# Editing a minibinder against ribosomal protein bS18 alanine N-acetyltransferase

Target, the acetyltransferase from Actinomycetes: MTIELGPLRRRDIRRCAELEAILFVGDDPWPESAFRAELESSHLHYLAARDGRTLVGYGGISRLGHHEPEYEIHTIGVDPAYQKRGIGQRLLDGLLAHADQDPGPIFLEVRTDNEAAIALYRGTGFETVGVRKRYYPGSGADAFTMKRPGRLG

Starting binder, 69 residues: NLEEVVVTVKTEEELERKVKEIIKSGKAVKIRLYVIYSRNGHGYIKVRDADGYVWNVKLHRFFDRLLRQ

The predicted pose of the binder on its target:
Amino acid sequence: MTIELGPLRRRDIRRCAELEAILFVGDDPWPESAFRAELESSHLHYLAARDGRTLVGYGGISRLGHHEPEYEIHTIGVDPAYQKRGIGQRLLDGLLAHADQDPGPIFLEVRTDNEAAIALYRGTGFETVGVRKRYYPGSGADAFTMKRPGRLG
Amino acid sequence: NLEEVVVTVKTEEELERKVKEIIKSGKAVKIRLYVIYSRNGHGYIKVRDADGYVWNVKLHRFFDRLLRQ
Repeated sequence: MTIELGPLRRRDIRRCAELEAILFVGDDPWPESAFRAELESSHLHYLAARDGRTLVGYGGISRLGHHEPEYEIHTIGVDPAYQKRGIGQRLLDGLLAHADQDPGPIFLEVRTDNEAAIALYRGTGFETVGVRKRYYPGSGADAFTMKRPGRLG
Repeated sequence: NLEEVVVTVKTEEELERKVKEIIKSGKAVKIRLYVIYSRNGHGYIKVRDADGYVWNVKLHRFFDRLLRQ
């Protein structure tokens, strides 16, 4: 039971889309083509969590701007069978460490009723800075926009 | 009647400048952006900045950044 973090690879894309379909039922999960488009960009950083050869988690962060960078977390997912083992935290920490090499604020959207994800983000310095009403049209759910400051004041 | 004006931009900074000019002018305009993929109706666009840097970014995040003073 050794979970290793490393770069997300093209061979992982199908499994990412499968996990997306499980994890984000009703919230328009990403298909393979979206993950492929993400991996083609030179300024997105994607991590995989693997149990041996099996992908059990993924996460990605995008950099906005060469000067005065800002970042956006696009997705973080963990296989339901592997949840509550700290894998989500490890993925998030890896994305933040990447962004902190050239610090800037980091943004994300999360369902207002996703208490576990909100707690995870707050534990790493994200705070709610806005609400986007009916962000998830299938369910009608709202999203918090959360922001982590990128530099010390 | 809306007036259609087609403007081509190559960079985020150029787009930002053009959008700010339009807002200051008070003219009604229609802007088309090419969305490369989406989730929950929120599009992701590919943007090239003045230094040739290319990103994939949520459209609403791009505009929030663009219109910030």

The site ran from the target's W30 loop and neighboring helix, across strands bearing L64 and E72, to E109, R132 and Y135. The binder met it with strands, a loop and its second helix. All structures and effects reported here came from computational prediction of the interface, not from measurement.

## The binder's strands and the target's W30 region

Y to L at position 44, with V to D at 54, was predicted to diminish binding relative to the starting design, the initial lead. Binder Y44 had rested against target W30 and H74, while V54 only grazed the target. The mutant could not be placed reliably, leaving its contacts unknown.

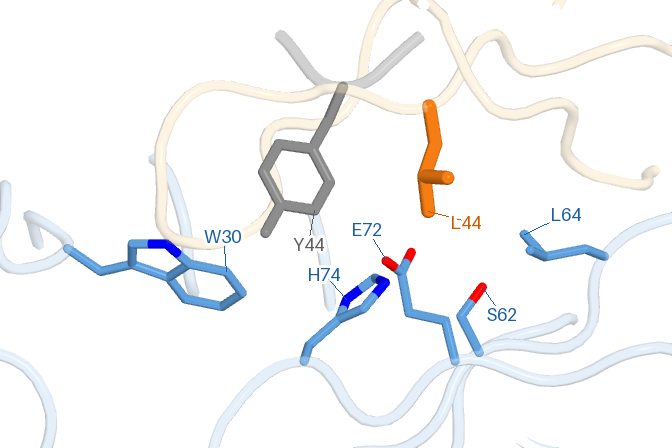
Y to L at 44 near target W30 and H74, with the old side chain gray, the new orange and target residues blue. These views use one predicted model apiece and draw its polar contacts as dashes; the text follows the consensus of the predictions, so the two can differ.

Predicted affinity fell with R to Y at position 39 and K to R at 58. Binder R39 had formed a salt bridge with target E20, and K58 with target E109. Tyrosine cannot supply that charge and arginine reshapes it, but an uncertain pose left the cause open.

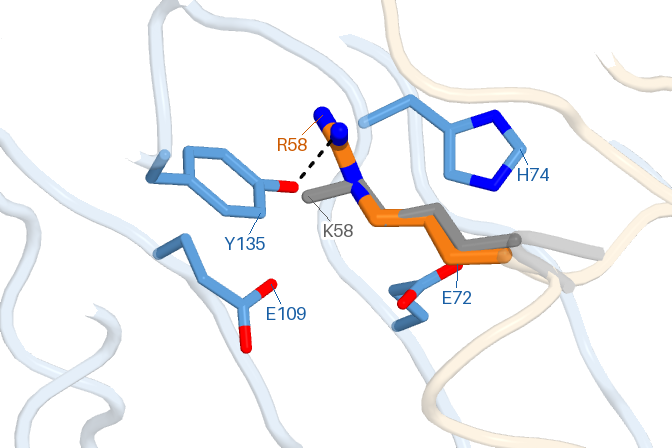
K to R at 58, with target E72, E109 and Y135.

Y to S at position 37 and R to T at 61 made binding less likely, by the model. Binder Y37 had covered target W30, A34, A37 and E38, and R61 had paired with target E72 and E109. No dependable pose emerged; the short replacements probably could not reach these partners.

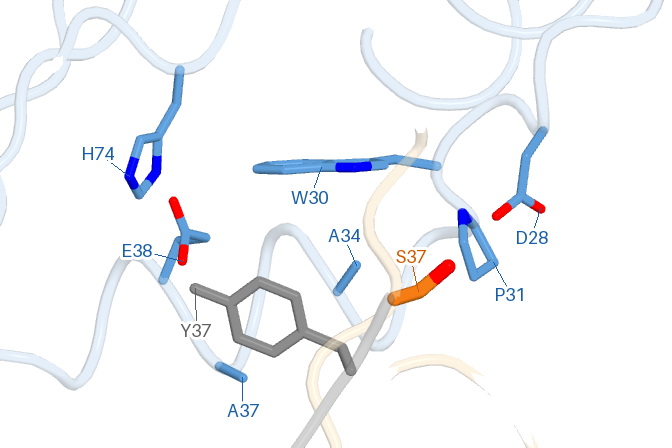
Y to S at 37, with target W30, A34, A37 and E38.

A mutant combining Y to V at position 37, Y to F at 44, V to A at 57 and R to K at 61 had lower predicted affinity. Every side chain shrank, including binder V57, which had touched target L64. Lost surface may have mattered, though the complex was unresolved.

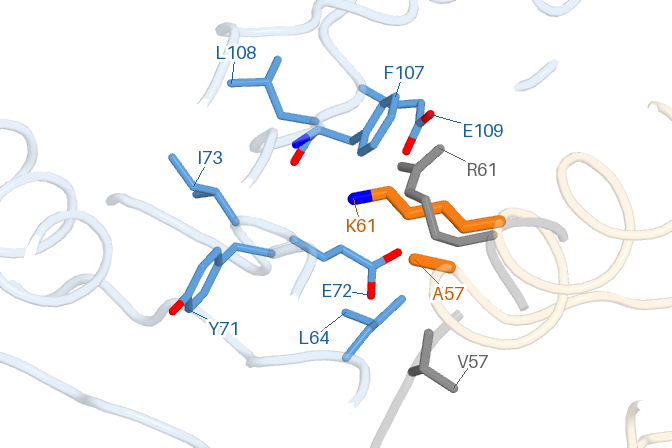
R to K at 61 and V to A at 57, overlaid on the earlier pose near target L64, E72 and E109.

R to A at position 39, with D to S at 49, was predicted to diminish binding. Alanine could not keep the salt bridge to target E20, while binder D49 had merely brushed target H66. The binder's placement was again doubtful.

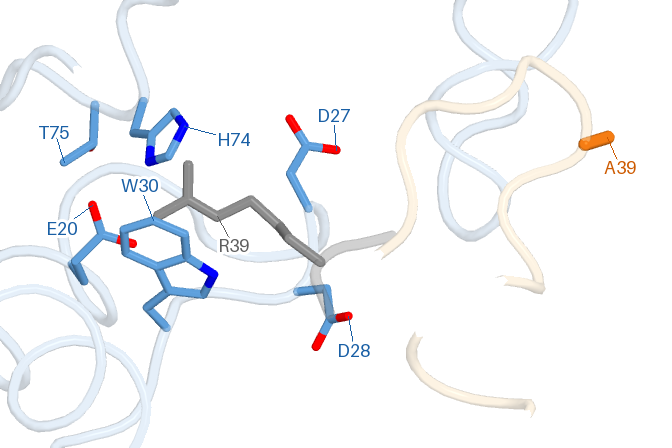
R to A at 39, overlaid on the earlier pose near target E20, D28 and W30.

With S to F at position 38 and K to R at 58, binding was less likely, by the model. Binder S38 had skimmed target D28 and W30. A ring might crowd that loop, but without a credible pose the lysine edit was equally suspect.

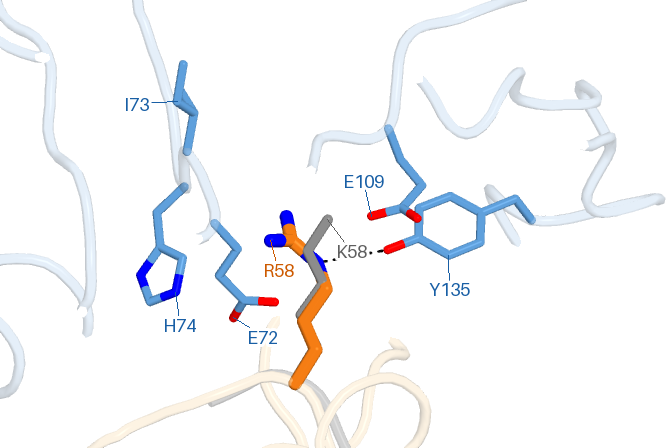
K to R at 58, with target E72, H74 and E109.

Predicted affinity dropped after Y to M at position 37 and R to N at 68. These edits removed the binder's ring beside target W30 and its charge opposite target E70. No trustworthy arrangement showed which mattered.

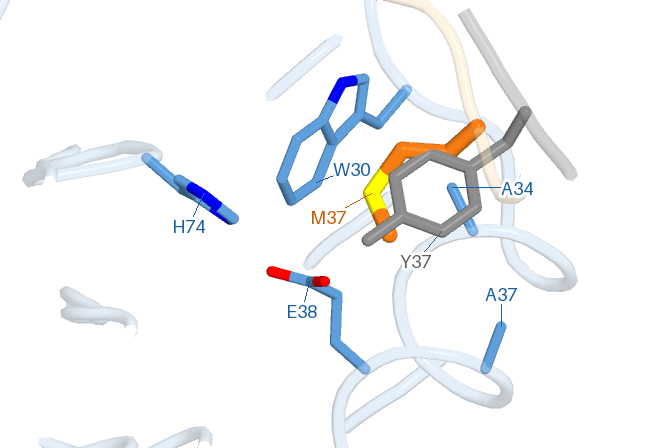
Y to M at 37, with target W30, A34 and E38.

## The binder's loop, strand 5 and the target's L64 patch

H to V at position 42 and D to E at 64 left predicted affinity about unchanged, and neither was kept. Binder V42 still touched target Y135 but lost the hydrogen bond to its backbone. Binder E64 preserved the salt bridge with target R132, as suits another acidic side chain.

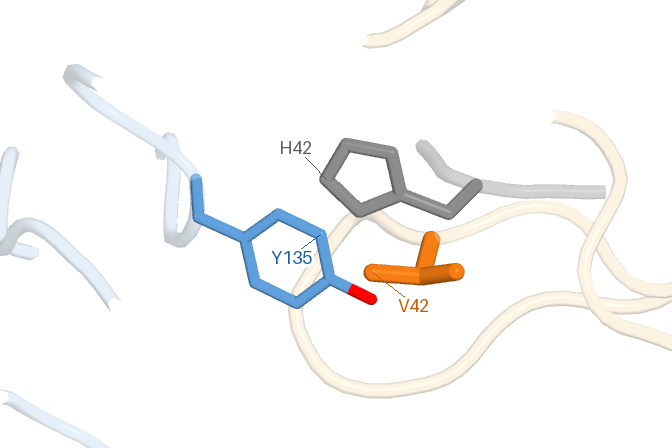
H to V at 42, with target Y135.

Y to F at position 37, R to I at 39, W to F at 55 and V to I at 57 were together predicted to boost binding, and this mutant became the current lead. Binder F37 kept its neighbors without hydrogen bonding to target E38, which binder N56 now engaged. Binder I39 stayed against target W30, so the E20 salt bridge appeared dispensable. Binder F55 and I57 lay against target L64, plausibly a better nonpolar fit, although no edit was isolated.

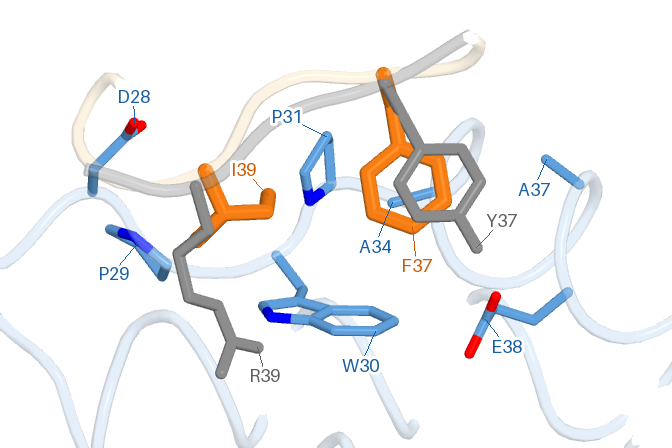
Y to F at 37 and R to I at 39, with target W30, A34, A37 and E38.

Y to L at position 44, with F back to W at 55, lowered predicted affinity. Binder L44 still reached target W30 and H74, but W55 lacked the phenylalanine's contact with target R63. Binder F37 also withdrew from target W30, A34 and A37.

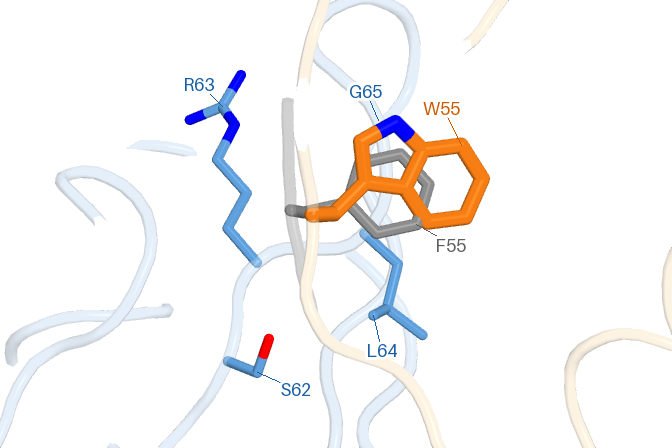
F to W at 55, with target R63, L64 and G65.

L to D at position 33, with Y to L at 44, raised predicted affinity greatly, and both edits entered the current lead. Binder position 33 made no lasting contact either way, while L44 retained target W30 and H74. Binder F37 withdrew as before, but H42 gained a hydrogen bond to the backbone of target D28, and binder E12 paired with target R132. The binder may have settled differently; since L44 had also appeared in weaker mutants, it could not take sole credit.

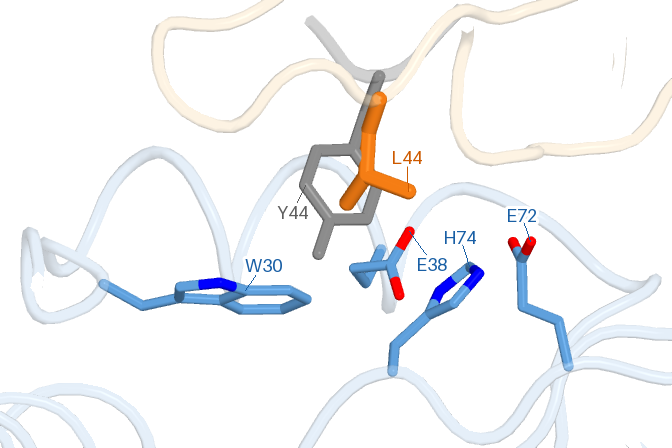
Y to L at 44, with target W30, E38 and H74.

By the model, V to D at position 54 and R to M at 65 made binding more likely, and the current lead took up both. Binder position 54 lost its backbone hydrogen bond to target H43, and position 65 gave up target L64 and a salt bridge with E70. These losses did not explain the gain.

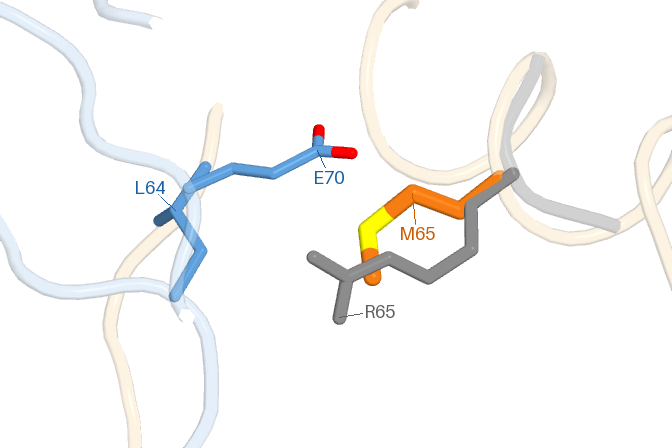
R to M at 65, with target L64 and E70.

F to M at position 55 and K to P at 58 were predicted to diminish binding sharply. Binder M55 still met target L64. Binder P58 touched target E72 but lost the lysine's backbone hydrogen bond to it, along with the links to target E109 and Y135. Proline has neither a backbone NH nor a charge, making it the likelier cause.

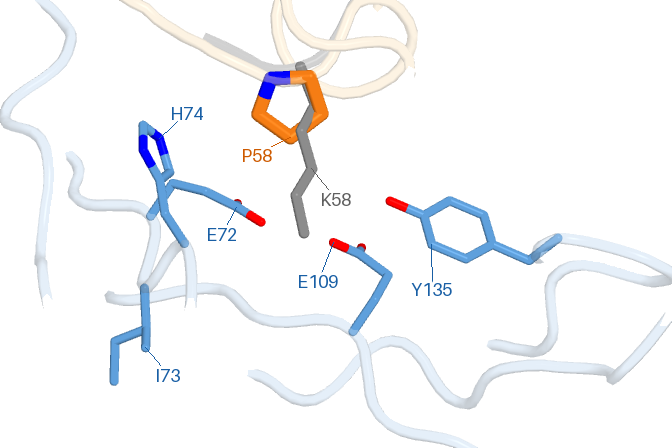
K to P at 58, with target E72, E109 and Y135.

Predicted affinity fell steeply with F to W at position 55 and I to K at 57. Both binder residues had leaned on target L64, and the mutant had no convincing pose. A charge beside that leucine may have been costly, with the larger ring perhaps contributing.

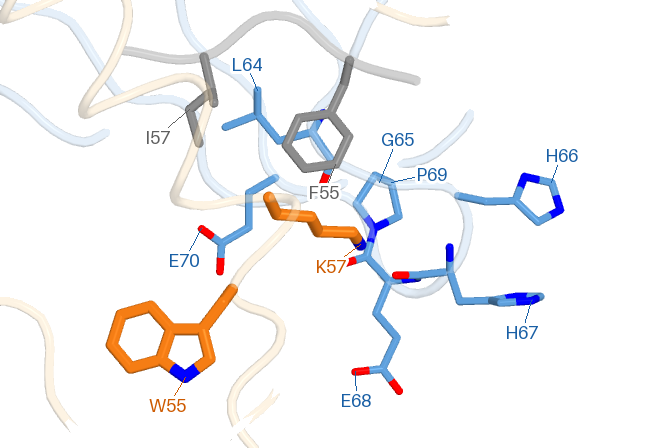
I to K at 57 and F to W at 55, overlaid on the earlier pose near target L64 and G65.

## The target's acidic patch and the interface edges

K to P at position 58, H to I at 60, R to L at 61 and R to D at 68 made binding far less likely, by the model. Binder K58, R61 and R68 had complemented target E70, E72 and E109, while H60 had hydrogen bonded to target Y135. The pose was unreliable, but stripping positive charge and adding an acid probably suited this acidic surface poorly.

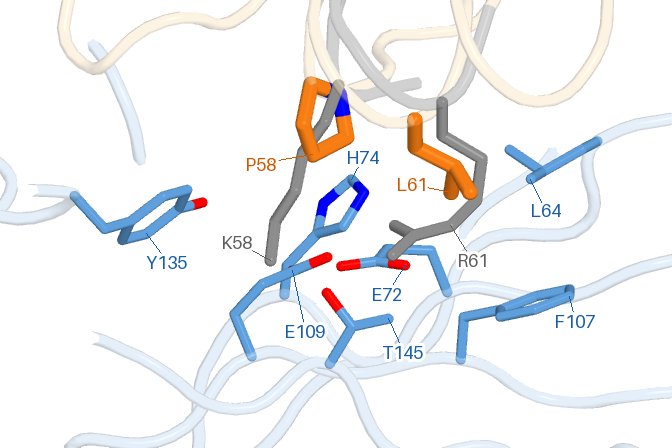
R to L at 61 and K to P at 58, with target E72, F107 and E109.

A large fall in predicted affinity followed E to W at position 12 and H to Y at 42. Binder W12 lost the salt bridge to target R132. Binder Y42 remained beside target D28 and W30 but lost P31 and the hydrogen bond to the D28 backbone. Either edge could have been responsible.

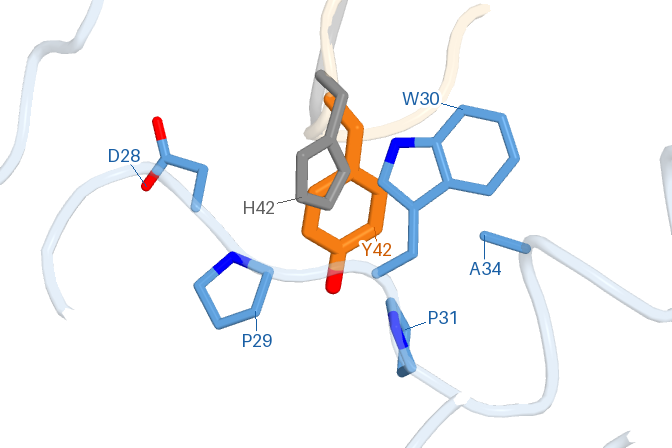
H to Y at 42, with target D28, W30 and P31.

E to Q at position 12 and K to R at 58 were predicted to diminish binding. Neutral binder Q12 no longer held target R132. Binder R58 kept its backbone bond to target E72 but exchanged E109 and Y135 for a hydrogen bond to the H74 backbone, suggesting that charge alone could not replace lysine's geometry.

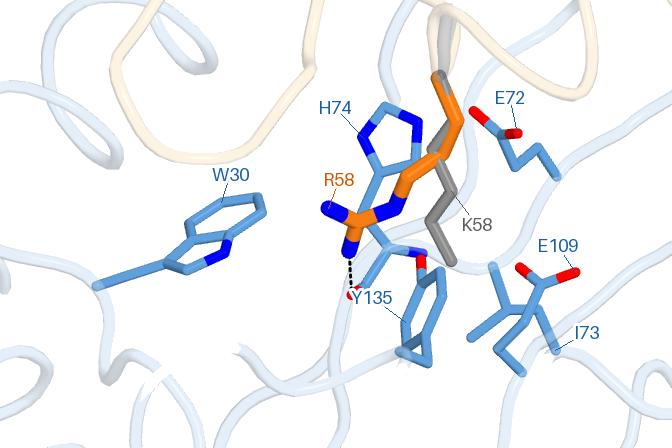
K to R at 58, with target E72, H74, E109 and Y135.

Binding became less likely, by the model, with Y to H at position 53 and N to H at 56. Binder Y53 had hydrogen bonded to target H43 and R63, whereas the shorter histidine touched only H66. Binder H56 kept the backbone bond to target S62 but lost the bond to E38. Both losses plausibly contributed.

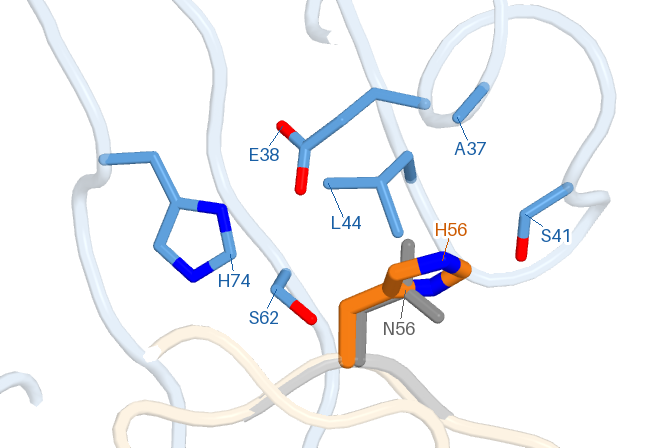
N to H at 56, with target E38, L44 and S62.

D to E at position 49 and R to M at 61 reduced predicted affinity. Binder E49 gained a hydrogen bond to the backbone of target H66. Binder M61 still lay against target E72 and F107 but could not form salt bridges with E72 and E109, which may have outweighed that gain.

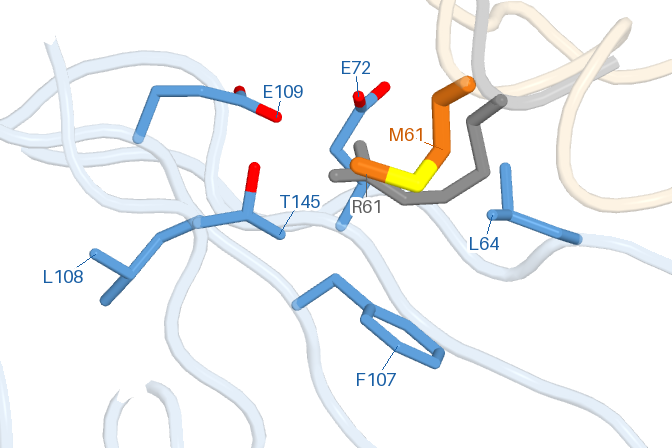
R to M at 61, with target E72, F107 and E109.

## The interface as a whole

The best design was the lead completed by the edits at 54 and 65. It carried D33, F37, I39, L44, D54, F55, I57 and M65, had a confidently modelled interface, and was far more likely to bind than the start, by the model.

Final sequence: NLEEVVVTVKTEEELERKVKEIIKSGKAVKIRDYVIFSINGHGLIKVRDADGYDFNIKLHRFFDMLLRQ

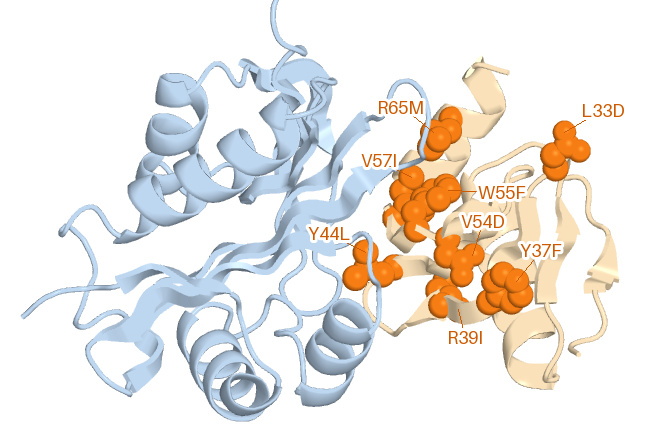
The final complex, with the target pale blue, the binder pale orange and side chains differing from the start as orange spheres.

Because edits always came in groups, preferences at single positions remained inferences. The predictions favored a binder strand with backbone hydrogen bonds from position 56 to target S62 and from 58 to target E72. Opposite the target's acidic E70, E72 and E109, they favored lysine at 58 and arginine at 61 and 68. They also favored nonpolar binder F55 and I57 against target L64, and accommodated binder L44 against target W30 and H74.

At the edges, the favored design placed binder E12 at target R132, H42 at the D28 loop, Y53 at H43 and R63, N56 at E38, and H60 at Y135. The predictions argued against proline or arginine at 58, loss of charge at 12 or 61, and lysine or a bulkier ring beside target L64.